# Shaping a minibinder for a PTS EIIA domain

The starting design is a helical minibinder of 74 residues, and it has no reliable modelled position on its target, a PTS EIIA type-4 domain-containing protein from Erysipelotrichales.

Target sequence: MKAILLVTHSTMCEGVKASCEMIIGQKENLYTCSLTEEGVDNFRVHLAAIIEKLEKEYKEVIIVTDIPNATPYNECYRYILSHKDSHLCLISGMNLAMVIELGMMSSLDMEMKQLVDQVIETGKISICSL

Starting binder: GDERAIAALREYAKETKDPRLKKIAEVIAEVFAKNGANEYLLWQYPDLTRDKQFRELAKKFGDPRILRAVERAR

Computed backbone of the complex, before any changes:
Amino acid sequence: MKAILLVTHSTMCEGVKASCEMIIGQKENLYTCSLTEEGVDNFRVHLAAIIEKLEKEYKEVIIVTDIPNATPYNECYRYILSHKDSHLCLISGMNLAMVIELGMMSSLDMEMKQLVDQVIETGKISICSL
Amino acid sequence: GDERAIAALREYAKETKDPRLKKIAEVIAEVFAKNGANEYLLWQYPDLTRDKQFRELAKKFGDPRILRAVERAR
């Protein structure tokens, strides 16, 4: 089983987790970390602590952020660069379809790159107009 | 009533030769068993709902949520 860590500005990650669990039920491997008004220093400490915990418990962690190159993304990327033996994948551009796919598939014995590629495609195809 | 929706998905998973769609159907069936059936989850998997074999099982079992999802998928 892989861990899923949702990392966003404010409570977006909490809302997306709640919406996901309304559709597929509670997921023990689905976690959140919010950048709040407490600032980047507190966020960085919190983020490192939860990533370390998840790596110990699950070994493989898929991180999903809201916006590429924004603070949540950059701090996750900074962590990955400084921890070269980590089993982390970083995806950005979060939407609910991506998180549902991760929740559905994260317990399967599936190669992480294959799962990540599938999740990205799911996220892209869920974006549409009339 | 969720038994027909779950049965359709489990029967599809037993019959299909596509390992990805087999796994998707198994996981959806498990979610439906734990949380109740809903057609919104099926909307996310158009390759399942467009599959000829799955569409035949949807008609066989007759669950209205699965039938609506199949009809929506075009």

All structures and binding changes here come from a computer model assessing predicted interfaces, and none are measured. Mutations are always in the binder, and each mutant is compared with the parent sequence, the best design up to that point.

## Helix 2 and its neighbours

What does p.Val31Thr/p.Leu41Phe do? The pair is predicted to be neutral. A polar threonine in helix 2 and an aromatic ring in helix 3 leave the binder as uncertainly placed as before, so there are no dependable contacts to compare. The parent sequence stays.

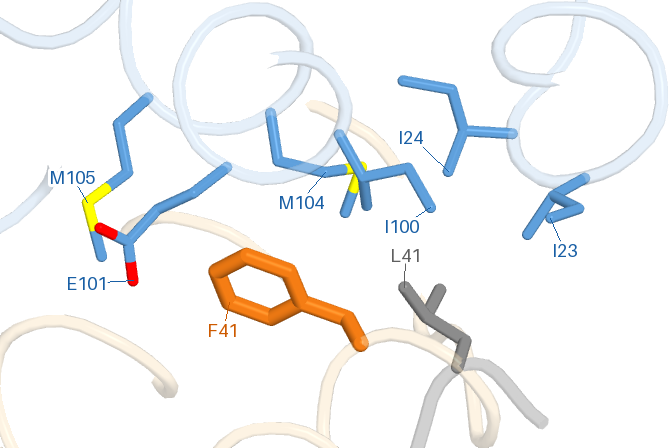
The p.Leu41Phe site near target Ile23, Ile24 and Met104, with the old side chain gray, the new one orange and target residues blue. The close-ups each come from a single predicted structure, whose polar contacts are dashed; the text follows the consensus of the predictions, so the two can differ.

How does p.Leu9Phe/p.Lys23Tyr fare? This mutant is predicted to bind better and becomes the parent sequence. The binder now has a defined placement, in which its Tyr23, in helix 2, rests against target Met105 and Leu108 and hydrogen-bonds to the backbone of Met104. Tyrosine suits such a spot, with a broad ring for greasy side chains and a hydroxyl for the backbone. Binder Phe9, in helix 1, makes no consistent target contact, but it could matter through the fold, so the credit stays with the pair.

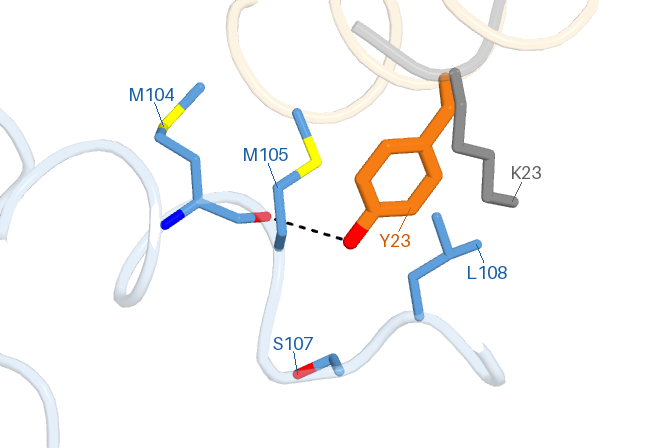
The p.Lys23Tyr site beside target Met104, Met105 and Leu108.

What happens with p.Val27Gly, one turn along helix 2? It is favored by the calculation and carried forward. The valine lay against target Met104, whereas glycine only grazes Met104 and Leu108, and the binder shifts. Its Tyr23 gives up the backbone hydrogen bond but reaches target Met110 and Gln114, and its Arg20 meets Gln118. Binder Asn35 and Tyr45 ease away from target Gly25 and Met105, respectively. Glycine usually costs helix stability, but here removing a side chain probably lets the helix seat better.

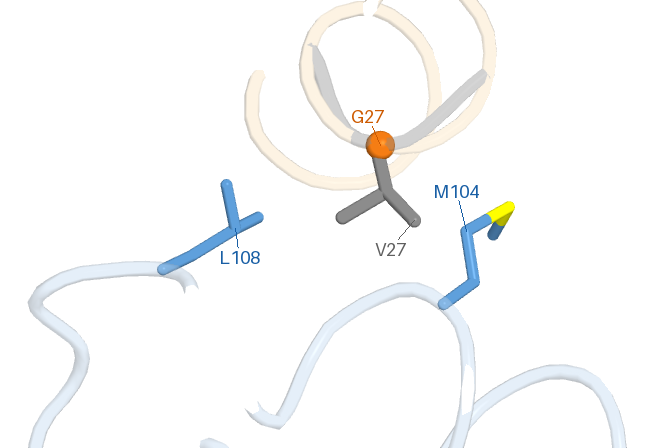
The p.Val27Gly site near target Met104 and Leu108, with the old binder laid onto the new pose.

## Helix 3 and the adjoining surface

What is the effect of p.Gln44Leu in helix 3? The mutant is expected to be a weaker binder and is dropped. The glutamine touches target Ala97 and Ile100 and hydrogen-bonds to the Ala97 backbone. Leucine keeps only the Ile100 contact, which suggests that the amide earns its place even among nonpolar neighbours.

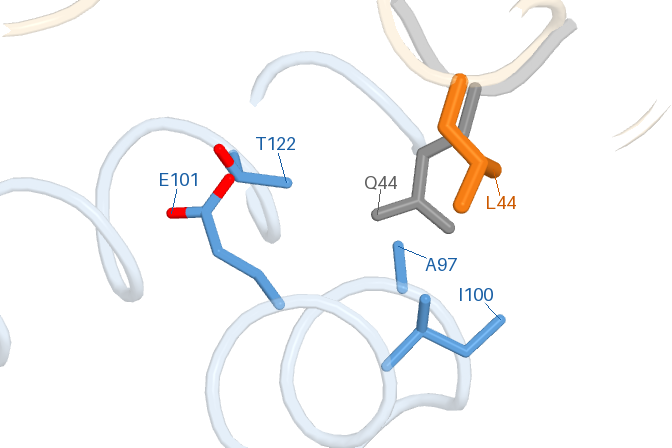
The p.Gln44Leu site beside target Ala97 and Ile100.

And p.Leu41Arg, in the same helix? It is predicted to be severely damaging and is discarded. Binder Leu41 nestles among target Ile23, Ile24 and Met104, and with arginine the model can no longer place the binder reliably. This oily patch probably offers nothing to repay the cost of burying a charge.

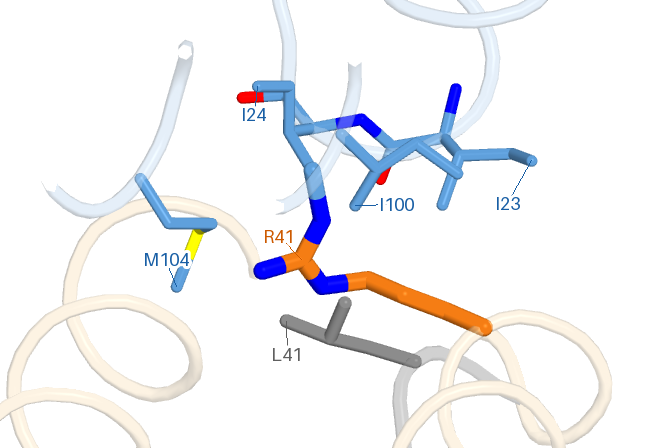
The p.Leu41Arg site with target Ile23, Ile24, Ile100 and Met104.

What comes of p.Ile24Trp/p.Glu30Lys/p.Lys59Glu? The trio underperforms badly in silico and is set aside. In the parent sequence, binder Ile24 leans on target Met105, binder Glu30 skims target Leu108, and binder Lys59, in helix 5, has no lasting contact. The mutant loses its defined placement, but a larger side chain and two charge reversals arrive together, so none can be singled out.

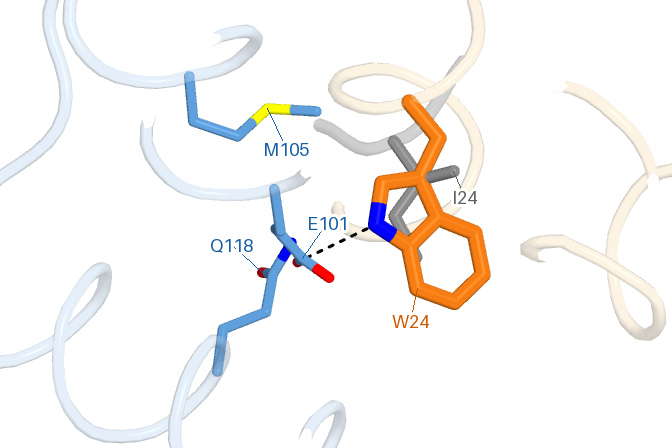
The p.Ile24Trp site near target Glu101, Met105 and Gln118.

How does p.Leu41Phe do on its own? It is predicted to bind far worse, so leucine stays. The contacts with target Ile23, Ile24 and Met104 give way to an uncertain placement. Phenylalanine is hydrophobic too, so shape seems to matter, and its rigid ring may not fit. Its earlier neutral showing, alongside p.Val31Thr, came when there was no settled interface to lose.

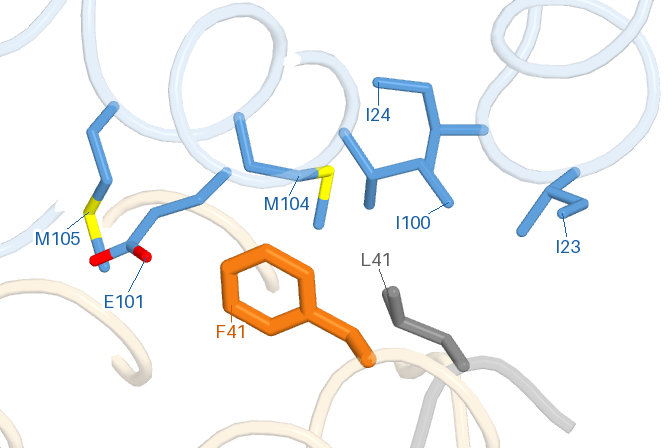
The p.Leu41Phe site with target Ile23, Ile24, Ile100 and Met104.

## The edge of the interface

What about p.Pro19Lys/p.Thr49Leu? The pair is predicted to be advantageous and joins the parent sequence. Binder Pro19, early in helix 2, only brushed target Gln114 and Gln118, while the longer, flexible lysine lies against Gln114. Binder position 49, in helix 4, has no regular target contact either way, though leucine generally suits a helix better than threonine. Either mutation could be responsible.

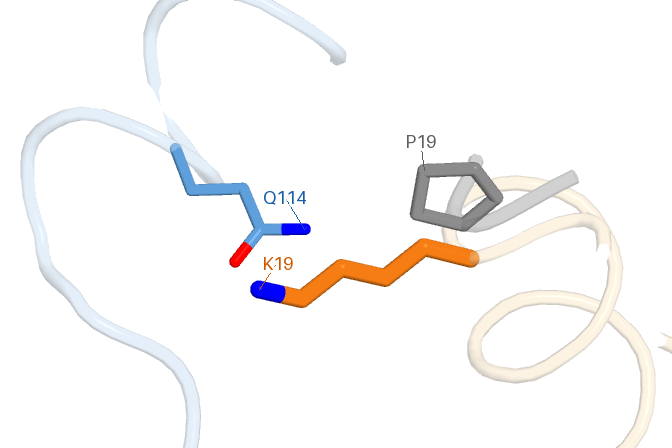
The p.Pro19Lys site beside target Gln114.

Does p.Ala37Val, in the loop between helices 2 and 3, make a difference? It outperforms the parent sequence in silico and is kept. Neither residue touches the target consistently, so the contacts do not explain the gain. Valine might restrain the loop.

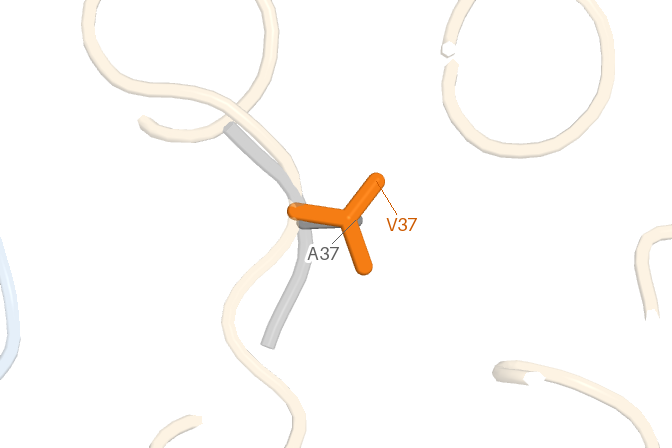
The p.Ala37Val site, with no target residue close enough to be drawn.

## The face formed by helices 2 and 3

What follows from p.Gly27Leu/p.Ile28Asn/p.Val31Met? The combination is strongly disfavored by the calculation and goes no further. In the parent sequence, binder Gly27, Ile28 and Val31 all face target Met104, and Val31 also meets target Ile24. The mutant has no dependable placement. Crowding at binder position 27, polarity at 28 and extra length at 31 are all plausible causes.

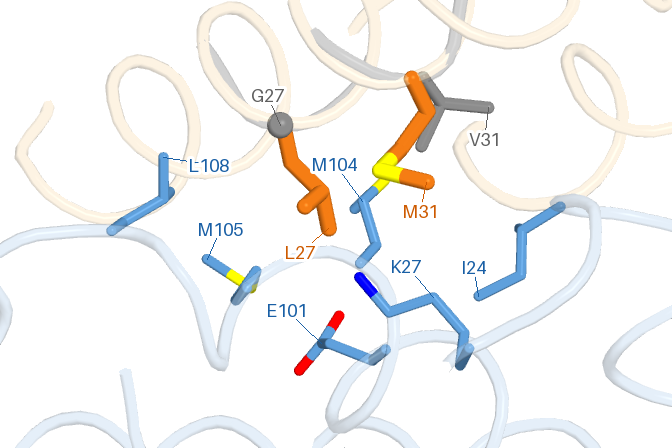
The p.Val31Met and p.Gly27Leu sites near target Ile24, Met104 and Leu108, with the mutant laid onto the earlier design's pose.

Where does p.Ile24Trp/p.Tyr40Met/p.Asp47Glu lead? This mutant is expected to be a stronger binder and becomes the parent sequence. Binder Ile24 had only glancing contact with target Glu101, Met104, Met105 and Gln118, while tryptophan donates a hydrogen bond from its ring NH to Glu101. Binder position 40 still just grazes target Ile23, and position 47 still has no steady partner. The new bond is a tempting explanation, though the mutations are not separated here. Tryptophan is evidently acceptable in this setting, so its earlier failure may reflect the accompanying charge reversals or the different parent sequence.

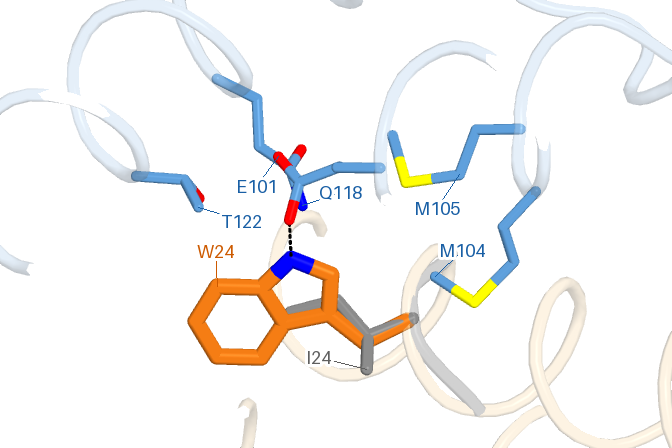
The p.Ile24Trp site with target Glu101, Met104, Met105 and Gln118.

How is p.Gly27Phe/p.Leu41Arg received? It is predicted to bind much worse and is dropped. Binder Gly27 sat close to target Met104 and Leu108, and binder Leu41 filled the patch formed by target Ile23, Ile24 and Met104. The placement now becomes uncertain. Arginine did that alone earlier, so this mutant says little about the phenylalanine.

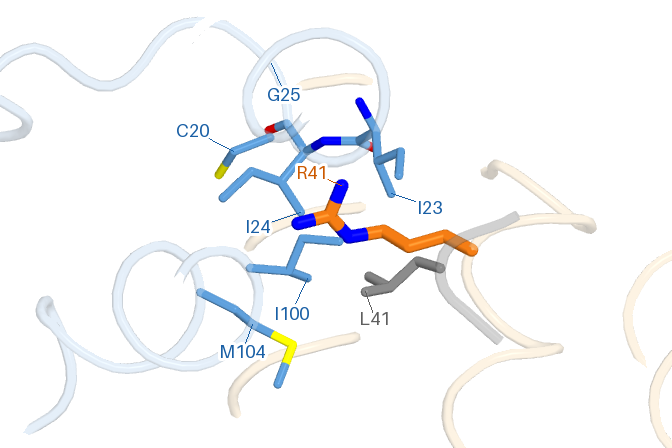
The p.Leu41Arg site near target Ile23, Ile24 and Met104, with the mutant laid onto the earlier design's pose.

What does p.Trp24His change? It underperforms in silico, and tryptophan stays. Histidine keeps the hydrogen bond to target Glu101 and adds another to Gln118, so hydrogen bonding alone cannot account for the preference. The larger, more hydrophobic tryptophan ring may cover the surface better.

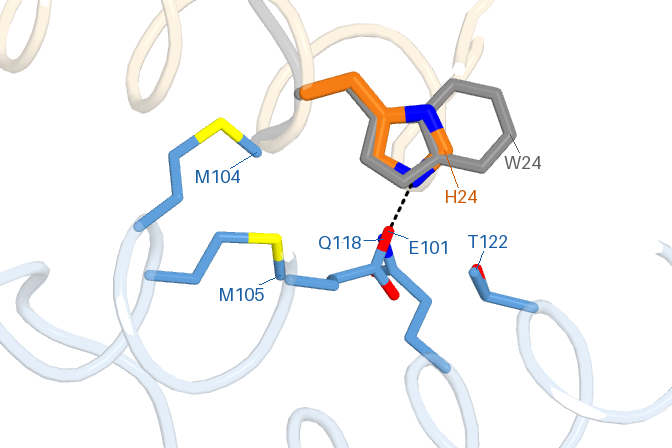
The p.Trp24His site with target Glu101, Met105 and Gln118.

What is the result of p.Gly27Val/p.Glu30Tyr? The pair is predicted to be highly damaging and is not kept. Both binder positions had light contact with target Leu108, and Gly27 with Met104 too, but the mutant finds no settled position. Restoring valine undoes an earlier gain and may crowd the helix, although tyrosine could contribute.

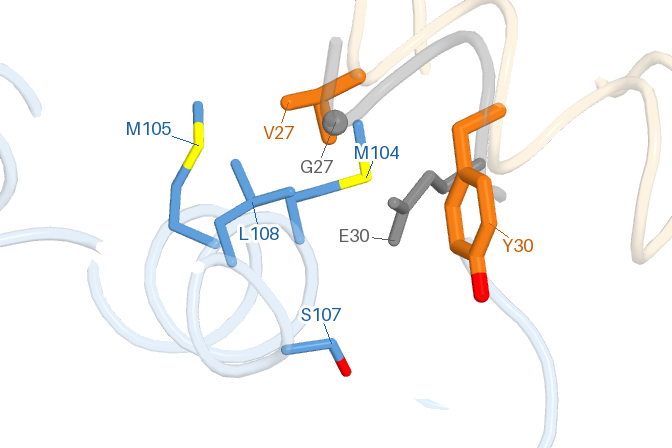
The p.Gly27Val and p.Glu30Tyr sites near target Met104, Met105 and Leu108.

How does p.Glu30Ile/p.Leu41Val/p.Gln44His compare? It is expected to be a far weaker binder and is discarded. The binder remains placed, with its Ile30 gaining firmer contact with target Leu108, and its Met40 and His44 with target Ile23. However, the shorter Val41 no longer reaches Ile23, and His44 keeps target Ile100 but loses Ala97 and its backbone hydrogen bond. Binder Arg20 and Tyr45 also lose their hydrogen bonds to target Gln118 and Glu101, respectively. The added packing apparently cannot offset these losses.

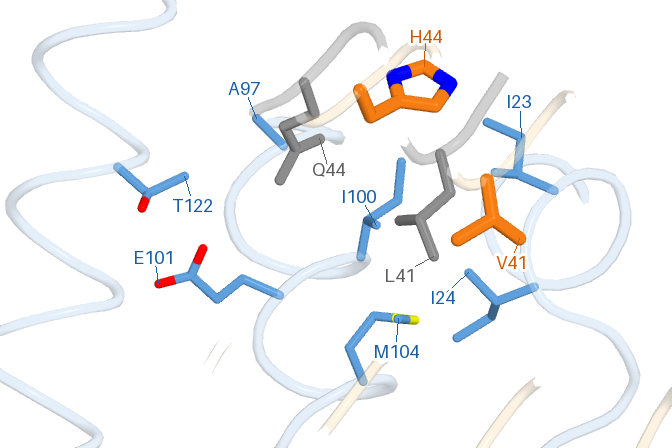
The p.Leu41Val and p.Gln44His sites with target Ile23, Ile24, Ala97 and Ile100.

And what of p.Trp24Gln/p.Asn35His? The calculation disfavors it, and the parent sequence stands. Binder Gln24 lies against target Met105 but lacks tryptophan's hydrogen bond to Glu101. At the end of helix 2, binder His35 sits more snugly against target Ile24 and Gly25 than asparagine did. Losing the large ring is a likely cause, in line with p.Trp24His, though this pair cannot establish it.

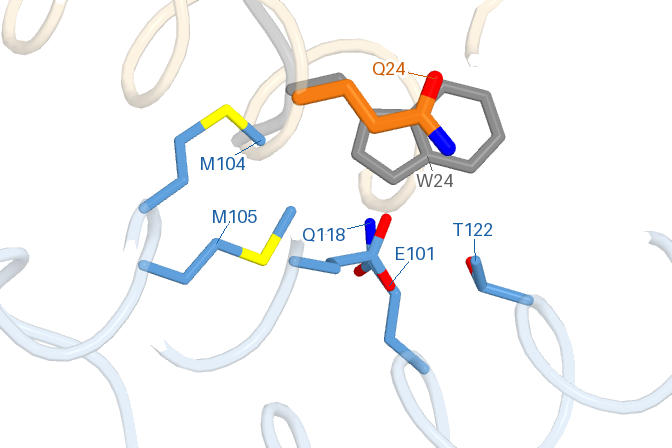
The p.Trp24Gln site with target Glu101, Met105 and Gln118.

## What this target wants

The best design is the one that gained p.Ile24Trp/p.Tyr40Met/p.Asp47Glu. It has a confidently modelled interface and is predicted to bind far better than the start.

Final binder: GDERAIAAFREYAKETKDKRLKYWAEGIAEVFAKNGVNEMLLWQYPELLRDKQFRELAKKFGDPRILRAVERAR

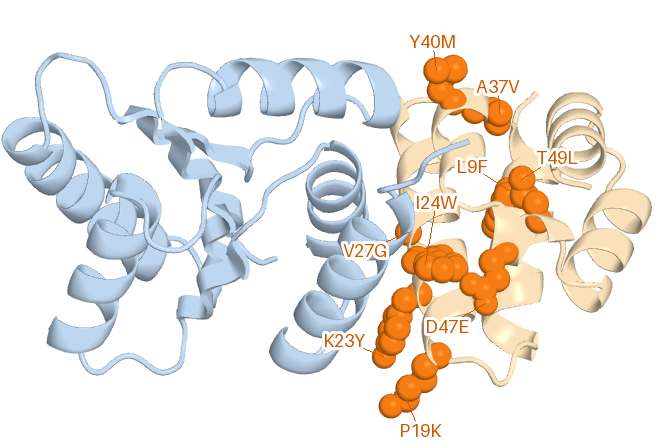
The whole final complex, with the target pale blue, the binder pale orange and side chains that differ from the start as orange spheres.

The predictions favor a closely fitted hydrophobic centre. Binder Ile28, Val31, Leu41 and Tyr45 gather around target Met104, with Leu41 also reaching target Ile23 and Ile24. Binder Tyr23 spreads across target Met105, Leu108, Met110 and Gln114, binder Glu26 adjoins Leu108, and glycine at binder position 27 appears to let helix 2 sit close.

Around that centre, they favor well-placed hydrogen bonds. Binder Trp24 and Tyr45 both engage target Glu101, binder Gln44 and Asn38 reach the backbones of target Ala97 and Ile23, respectively, and binder Arg20 makes a backbone hydrogen bond with target Gln118.

The calculations argue against arginine or phenylalanine at binder position 41, trading the amide at 44 for leucine, and shrinking the ring at 24. Every mutant that restores a side chain at 27 is also predicted to bind far worse, though always with other mutations alongside.